# Nanobody variants against a ribosomal protein L7Ae family protein

The target, an L7Ae family protein from Clostridia: MKPDKVLSLLGLSKKAGKIESGNFCVEKAVKAGKAYLVLIANDASANTKKDIENMCSYYEVPWKFYGDKDSLGTAIGNEYRVCVALTDEGFAKAIEKLL

The starting nanobody, numbered sequentially along its chain: DVQLVESGGGLVQAGGSLRLSCAASGFTISDYVMYWGRQAPGKGREWVSGIYGSPPIIAYASSVKGRFTISRDNAKNTLYLQMNNLKPEDTALYYCAKKFYLGGRKYLYWGQGTQVTVSS

The two are predicted to dock like this:
């Protein structure tokens, strides 16, 4: 049984003010060039997944599927979140090493 | 069995320094995100600092940035908080914590804490 270290790092990044969450805030961060990694919930709708993937590809931002809406939201002290964006390169690199 | 034992608190004059220790047992601290937090009298808990990984990723609350330094000694399985330029508002019970997620649920383990009192 292994604890989820990615969710723990998401929680730390939230404490540090280095994360954006939800479609609107993630989109804003990606388009402004402030996002270093985007995580998308595995249970996001097909349209949401497609839109985020296309946006991240266009702006050349790495992205991965991780967890689900409930676990992403819980990690950062919110209810359900379809996606999050890491706005700090150090946090993003640390999370990518665990993916 | 998970245990976290804080030490190093005490009474210190404003401008002084203290080093807190958190001896961990029952798990390897470098495998988890570790926190320092504090609770002043009549107030809720306040996150102070966190550390994870090798090389370590470190974050601080804005109220302590530049004055406090989190570190750890993995061989001793011990977390530290060096507190410099202490102010009366830093007076609190200081605790370390292990935070993890399992099955979509958040879990937080912390010790009894060590009291820090800063006199003006």
């Amino acid at each position: 049984m292994k604890p989820d270290k990615v969710l723990s790092l998401l929680g730390l990044s939230k404490k540090a003010g280095k994360i954006e969450s939800g479609n609107f805030c993630v989109e804003k961060a990606v388009k402004a060039g402030k996002a270093y990694l985007v995580l998308i919930a595995n249970d996001a709708s097909a349209n949401t997944k497609k839109d985020i993937e296309n946006m991240c590809s266009y702006y050349e931002v790495p992205w991965k599927f991780y967890g689900d809406k409930d676990s992403l939201g819980t990690a950062i002290g919110n209810e359900y979140r379809v996606c999050v964006a890491l706005t700090d390169e150090g946090f993003a690199k640390a999370i990518e090493k665990l993916l | 069995d998970v245990q976290l034992v804080e030490s190093g608190g005490g009474l210190v004059q404003a401008g002084g320094s203290l080093r807190l220790s958190c001896a961990a047992s029952g798990f390897t601290i470098s495998d988890y995100v570790m926190y320092w937090g504090r609770q002043a009298p009549g107030k809720g808990r306040e996150w102070v600092s966190g550390i994870y990984g090798s090389p370590p990723i470190i974050a601080y609350a804005s109220s302590v940035k530049g004055r406090f330094t989190i570190s750890r000694d993995n061989a001793k399985n011990t977390l530290y908080l060096q507190m410099n330029n202490l102010k009366p508002e830093d007076t609190a019970l200081y605790y370390c914590a292990k935070k993890f997620y399992l099955g979509g649920r958040k879990y937080l383990y912390w010790g009894q804490g060590t009291q820090v009192t800063v006199s003006s």

Every structure and binding outcome here is a computed prediction, and none has been measured.

## Round 1: Y101F

If Y101F is tested, it is expected to come out ahead of the starting design, so it becomes the current lead. In CDR3, Phe101 keeps the tyrosine's backbone hydrogen bond with target Asp4 and its packing against Leu7, Ser8, Thr74 and Ala75. The hydrogen bond to the target's Ala75 backbone disappears, which suggests that it did not repay the cost of taking a hydroxyl out of water.

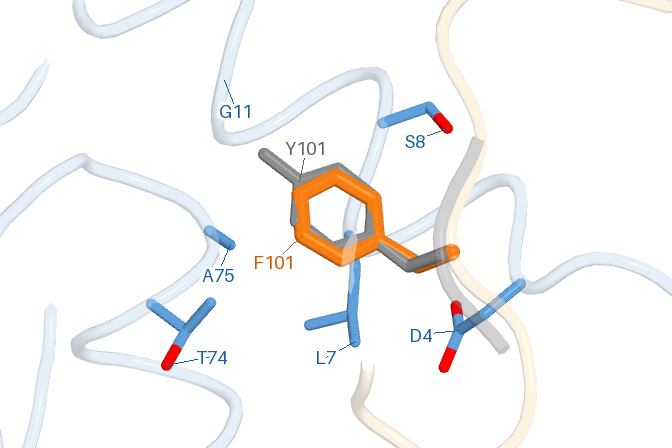
Y101F, with the old side chain gray, the new one orange, and target residues including Asp4, Leu7 and Ala75 blue. Dashes in these pictures mark polar contacts in a single prediction; the description keeps to bonds found in a majority of the models.

## Round 2: G50L

Modelling G50L suggests much poorer binding. Gly50 in CDR2 only grazes target Leu12, and with leucine there the nanobody cannot be placed reliably. A bulky side chain probably lacks room.

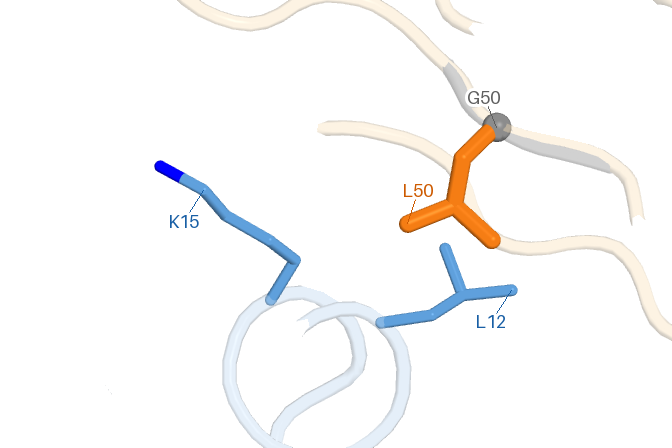
G50L laid onto the earlier pose, beside target Leu12 and Lys15.

## Round 3: V33M

Predicted affinity after V33M stands below that of the current lead. Methionine in this CDR1 position meets target Ser8 and Leu12, as valine does. However, binder Ala59 loses its contact with target Ala16 while binder Tyr52 gains one with Ser8, so the longer chain may nudge CDR2 out of place.

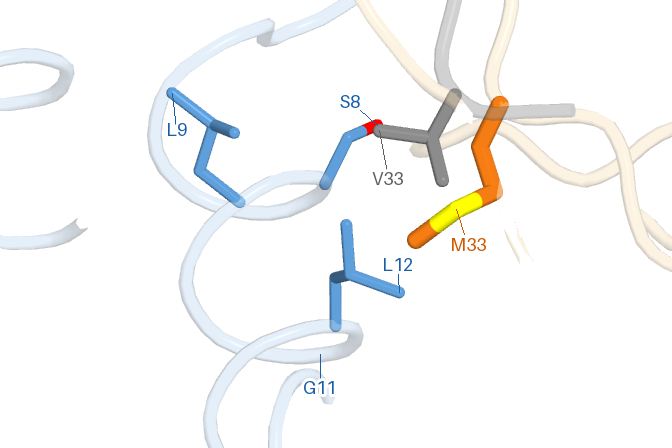
V33M beside target Ser8, Leu9 and Leu12.

## Round 4: F101R

With F101R, the binder is predicted to grip the target far less well. Phenylalanine rests against target Leu7, Ser8, Thr74 and Ala75, whereas the arginine variant has no dependable binding arrangement. A long, charged side chain seems ill suited to this uncharged patch.

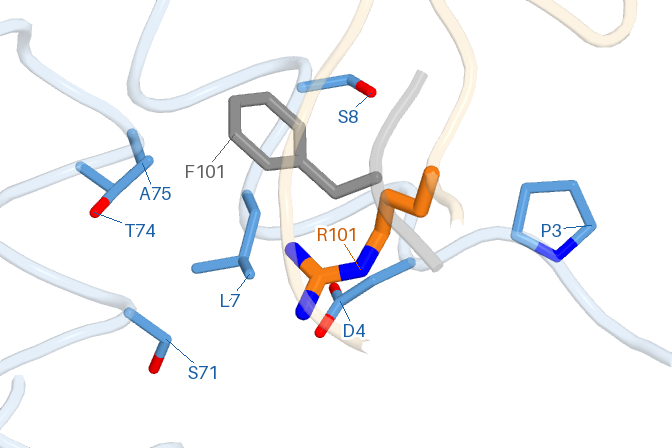
F101R laid onto the earlier pose, among target Asp4, Leu7, Thr74 and Ala75.

## Round 5: Y52L+L102T+K106P

In brief, the prediction for Y52L+L102T+K106P is much worse. In CDR2, Leu52 keeps target Leu9 but trades Lys5 for Ser8. In CDR3, Thr102 gives up leucine's hold on target Met1 and Lys2, while Pro106 settles against Thr74.

Elsewhere, binder Phe101 loses its backbone bond with target Asp4, and binder Val33 and Phe100 part from target Leu12 and Pro3. A new salt bridge from binder Arg105 to target Asp70 does not compensate. No single change can be assigned the blame.

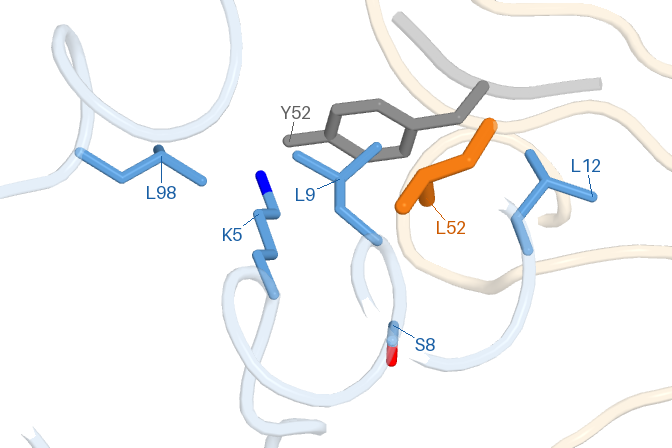
Y52L beside target Lys5, Ser8 and Leu9.

## Round 6: Y52H

If tested, Y52H is expected to fall behind the current lead. His52 retains target Leu9 but loses Lys5, and binder Val33 slips off target Leu12. The smaller, more polar ring may cover this helix less effectively than tyrosine.

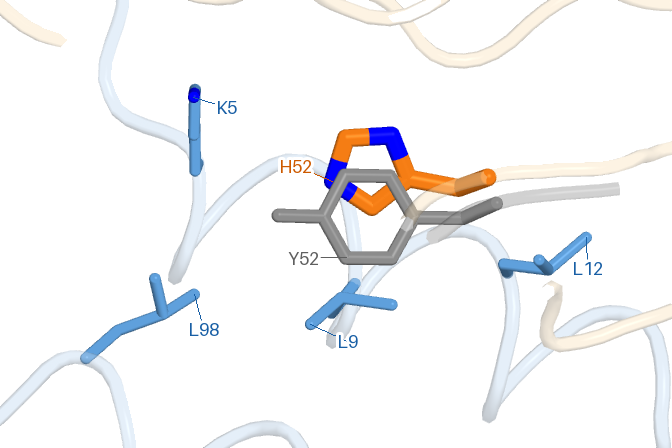
Y52H beside target Lys5, Leu9 and Leu12.

## Round 7: V33T+I57V+L102V

Modelling V33T+I57V+L102V suggests far poorer binding. In the lead, Val33 meets target Ser8 and Leu12, Ile57 meets target Phe91 and Ala94, and Leu102 meets target Met1 and Lys2. The variant yields no trustworthy complex. Adding polarity at one site while trimming the others plausibly removes too much hydrophobic contact, though the effects cannot be separated.

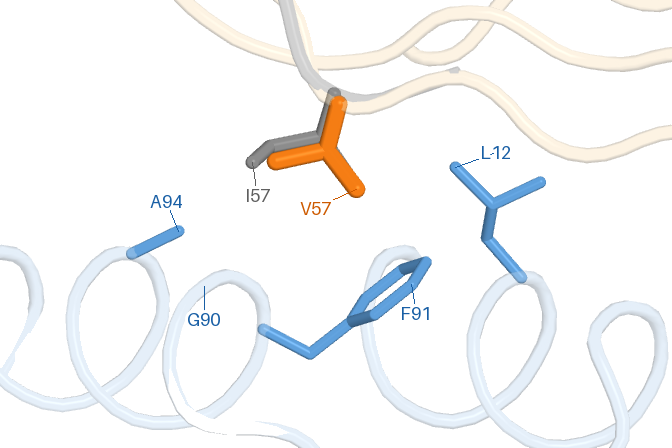
I57V laid onto the earlier pose, near target Gly90, Phe91 and Ala94.

## Round 8: L102I

Computed affinity after L102I stands about level with that of the current lead, which is retained. Ile102 holds target Met1 but not Lys2, and binder Phe100 loses target Pro3. Those contacts appear dispensable here, with a similarly sized hydrophobic residue still at the target's N-terminus.

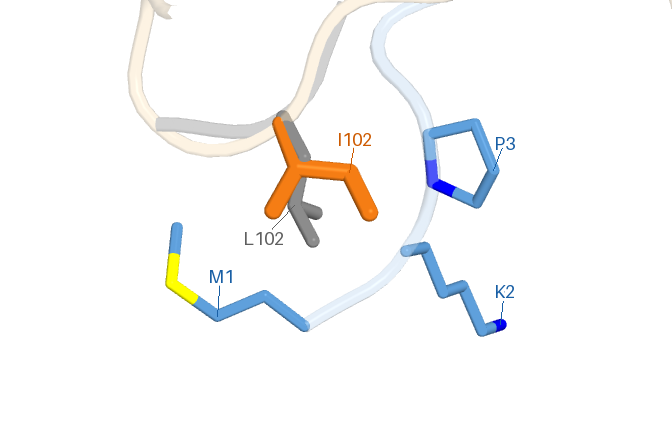
L102I beside target Met1, Lys2 and Pro3.

## Round 9: V33K

With V33K, the binder's predicted grip is far weaker. Valine's packing on target Ser8 and Leu12 gives way to an uncertain placement of the whole nanobody. Lysine adds length, as methionine does, along with a charge that is probably costly to bury.

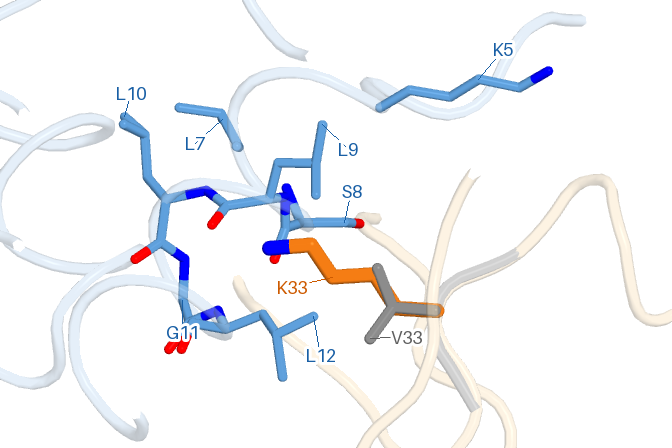
V33K laid onto the earlier pose, facing target Ser8, Leu9 and Leu12.

## Round 10: F100Y+F101V+L102F

In a word, the prediction for F100Y+F101V+L102F is worse. Tyr100 only brushes target Pro3, and Phe102 keeps target Lys2 without Met1. Val101 preserves the Asp4 bond and Leu7 contact and adds a backbone hydrogen bond to target Ser8, but no longer reaches Thr74 or Ala75. Thinner packing across CDR3 is a likely shared cause.

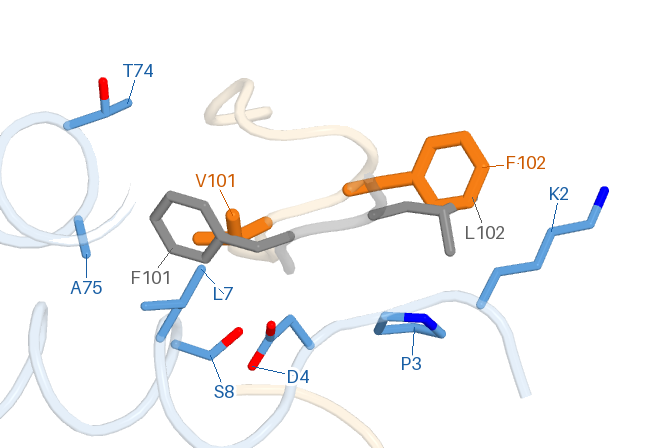
F101V+L102F among target Lys2, Asp4, Leu7, Ser8 and Ala75.

## Round 11: Y52F+I57L+F100W

If Y52F+I57L+F100W is tested, it is expected to come out ahead, and all three changes enter the current lead. Phe52 keeps target Lys5 and Leu9. Leu57 stays on target Phe91 while exchanging Ala94 for Gly90, and Trp100 leaves target Pro3 for a glancing contact with Ser8. These modest shifts do not clearly explain the gain.

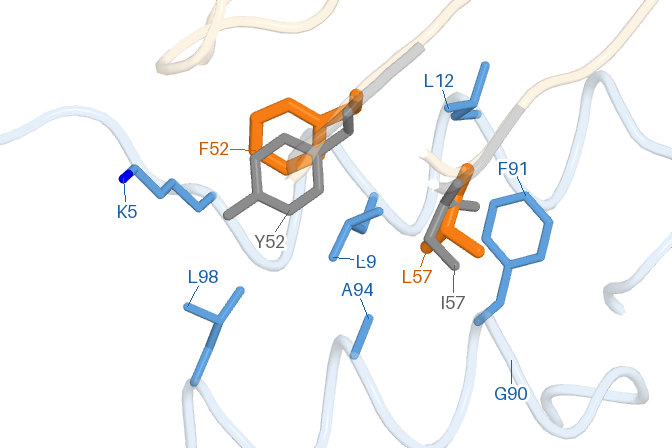
Y52F+I57L near target Lys5, Leu9, Gly90 and Phe91.

## Round 12: Y32L+F101S+G104N

Modelling Y32L+F101S+G104N points to much poorer binding. Leu32 in CDR1 loses tyrosine's contact with target Pro3. Ser101 retains target Asp4 and Leu7 and bonds to Ser8 through its backbone, but falls short of Thr74 and Ala75. Binder Asn104 and Lys106 gain hydrogen bonds to target Asp70 and the Thr74 backbone, respectively, which apparently cannot replace the packing of the lost rings.

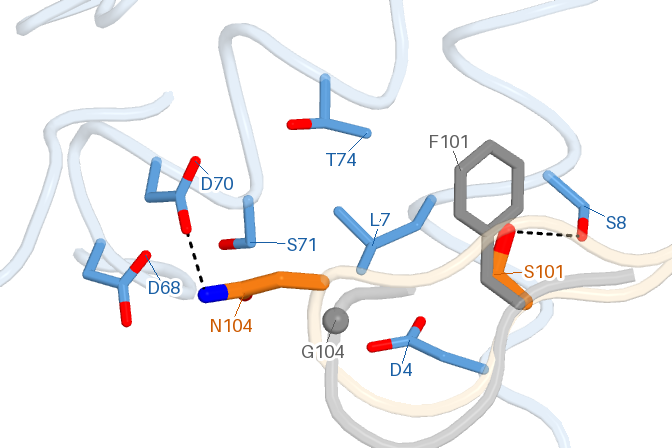
F101S+G104N among target Asp4, Leu7, Asp70 and Ser71.

## Round 13: D31R+I58V+L102F

Predicted affinity after D31R+I58V+L102F stands far below that of the current lead. Arg31 in CDR1 and Val58 in CDR2 remain at the margins, and Phe102 meets target Met1 and Lys2 as leucine does. The contacts leave the drop unexplained, although reversing a negative charge near target Lys5 could contribute.

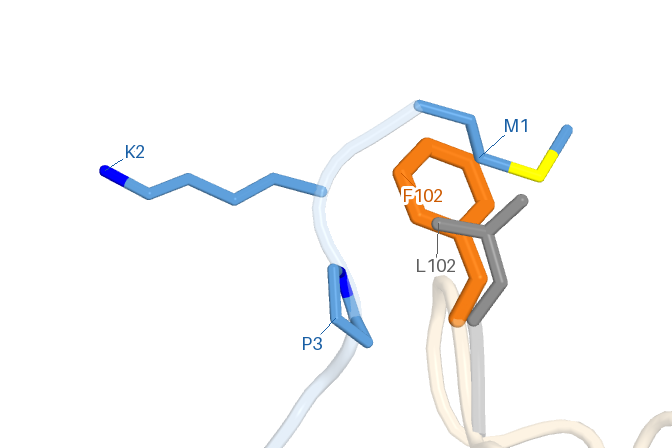
L102F beside target Met1, Lys2 and Pro3.

## Round 14: F52Y

With F52Y, the binder is predicted to grip about as well as before, and the lead keeps Phe52. Tyrosine lies against target Leu9 but loses Lys5. The hydroxyl seems to matter little, so the gain in round 11 probably owes more to I57L, F100W or both.

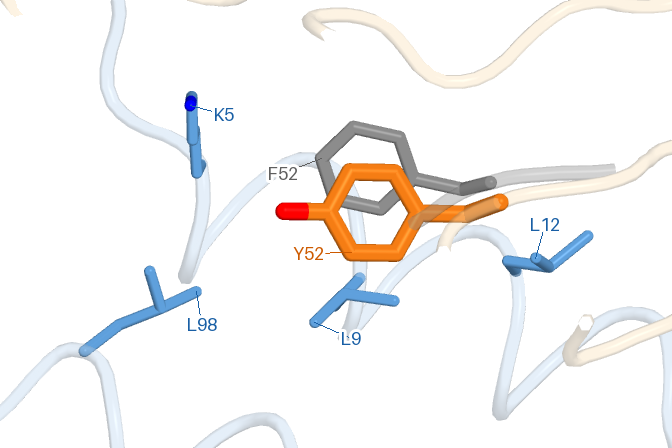
F52Y near target Lys5, Leu9 and Leu98.

## Round 15: F101Q

In a word, the prediction for F101Q is neutral, and Phe101 stays. Gln101 keeps the backbone bond with target Asp4 and the packing on Leu7 and Ala75. It loses target Ser8 and Thr74 but hydrogen-bonds to the Ser71 backbone, while binder Gly104 and Lys106 take up Thr74. A ring thus appears unnecessary when an uncharged side chain spans the patch and other contacts compensate.

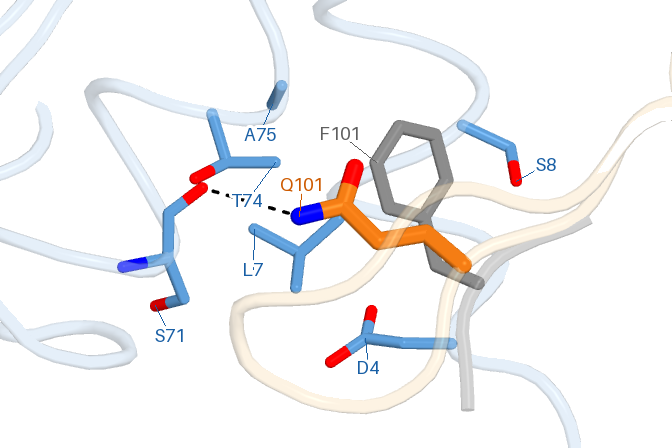
F101Q among target Asp4, Leu7, Ser71 and Ala75.

## Round 16: K99V

If tested, K99V is expected to outperform the current lead, and it is carried forward. Lys99 in CDR3 only skims target Ser8, Gly11 and Ala75, and valine skims Ser8 alone. With no new contact to explain it, the benefit may come from removing a partly buried charge near a lysine-rich target.

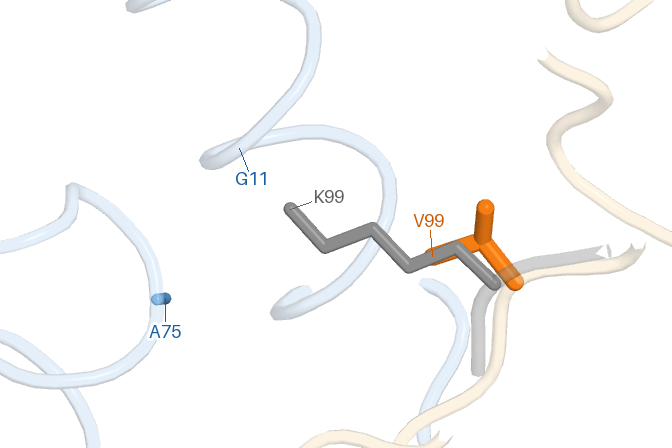
K99V near target Gly11 and Ala75.

## Round 17: G50L

Modelling G50L on the updated lead again suggests far poorer binding, so Gly50 stays. Where glycine scarcely reaches target Leu12, leucine now presses against Leu12 and Lys15. Binder Val33 loses target Leu12, however, and binder Leu102 loses target Lys2, as though the added bulk props the surfaces apart.

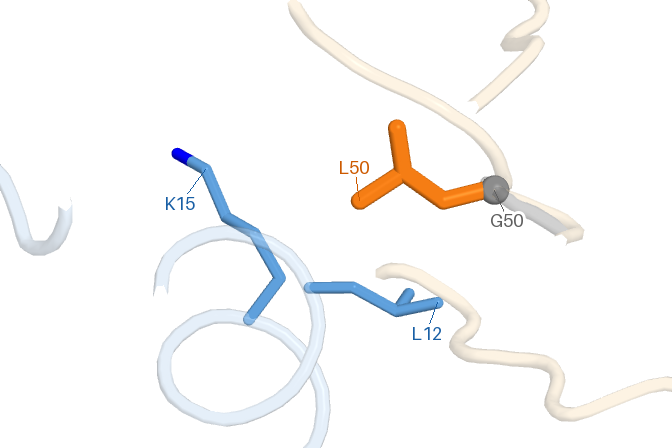
G50L beside target Leu12 and Lys15.

## The design with Y52F+I57L+K99V+F100W+Y101F

The best design overall is the lead from round 16, predicted to bind far better than the start.

Its sequence: DVQLVESGGGLVQAGGSLRLSCAASGFTISDYVMYWGRQAPGKGREWVSGIFGSPPLIAYASSVKGRFTISRDNAKNTLYLQMNNLKPEDTALYYCAKVWFLGGRKYLYWGQGTQVTVSS

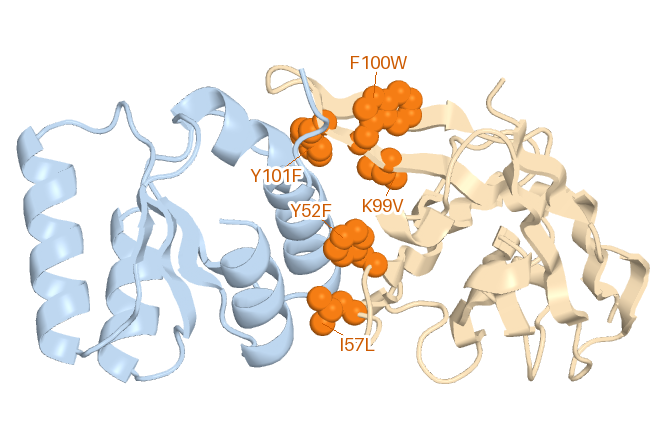
The whole final complex, with the target pale blue, the binder pale orange and side chains that differ from the start as orange spheres.

## What this target wants from a binder

The predictions favor a largely hydrophobic surface laid along the target's N-terminal loop and helix. In CDR3, Phe101 bonds backbone to backbone with target Asp4 and bridges Leu7 and Ser8 to Thr74 and Ala75. Glutamine does about as well there, tyrosine less well and arginine far worse. Leucine or isoleucine at binder position 102 covers target Met1, and valine is preferred to lysine at 99. In the final model Trp100 rests on target Pro3, though its separate contribution is untested.

Along the helix, the predictions favor compact valine at binder position 33 against target Ser8 and Leu12, and phenylalanine or tyrosine at 52 against target Leu9. Binder Leu57 extends the interface to target Gly90 and Phe91, while framework Trp47 and CDR2 Ala59 cover the region of target Lys15 and Ala16.

They disfavor leucine's bulk in place of binder Gly50, long side chains at 33, histidine at 52, and positive charge at 33, 99 or 101. Combinations that give up central packing fare poorly even when they gain hydrogen bonds or a salt bridge.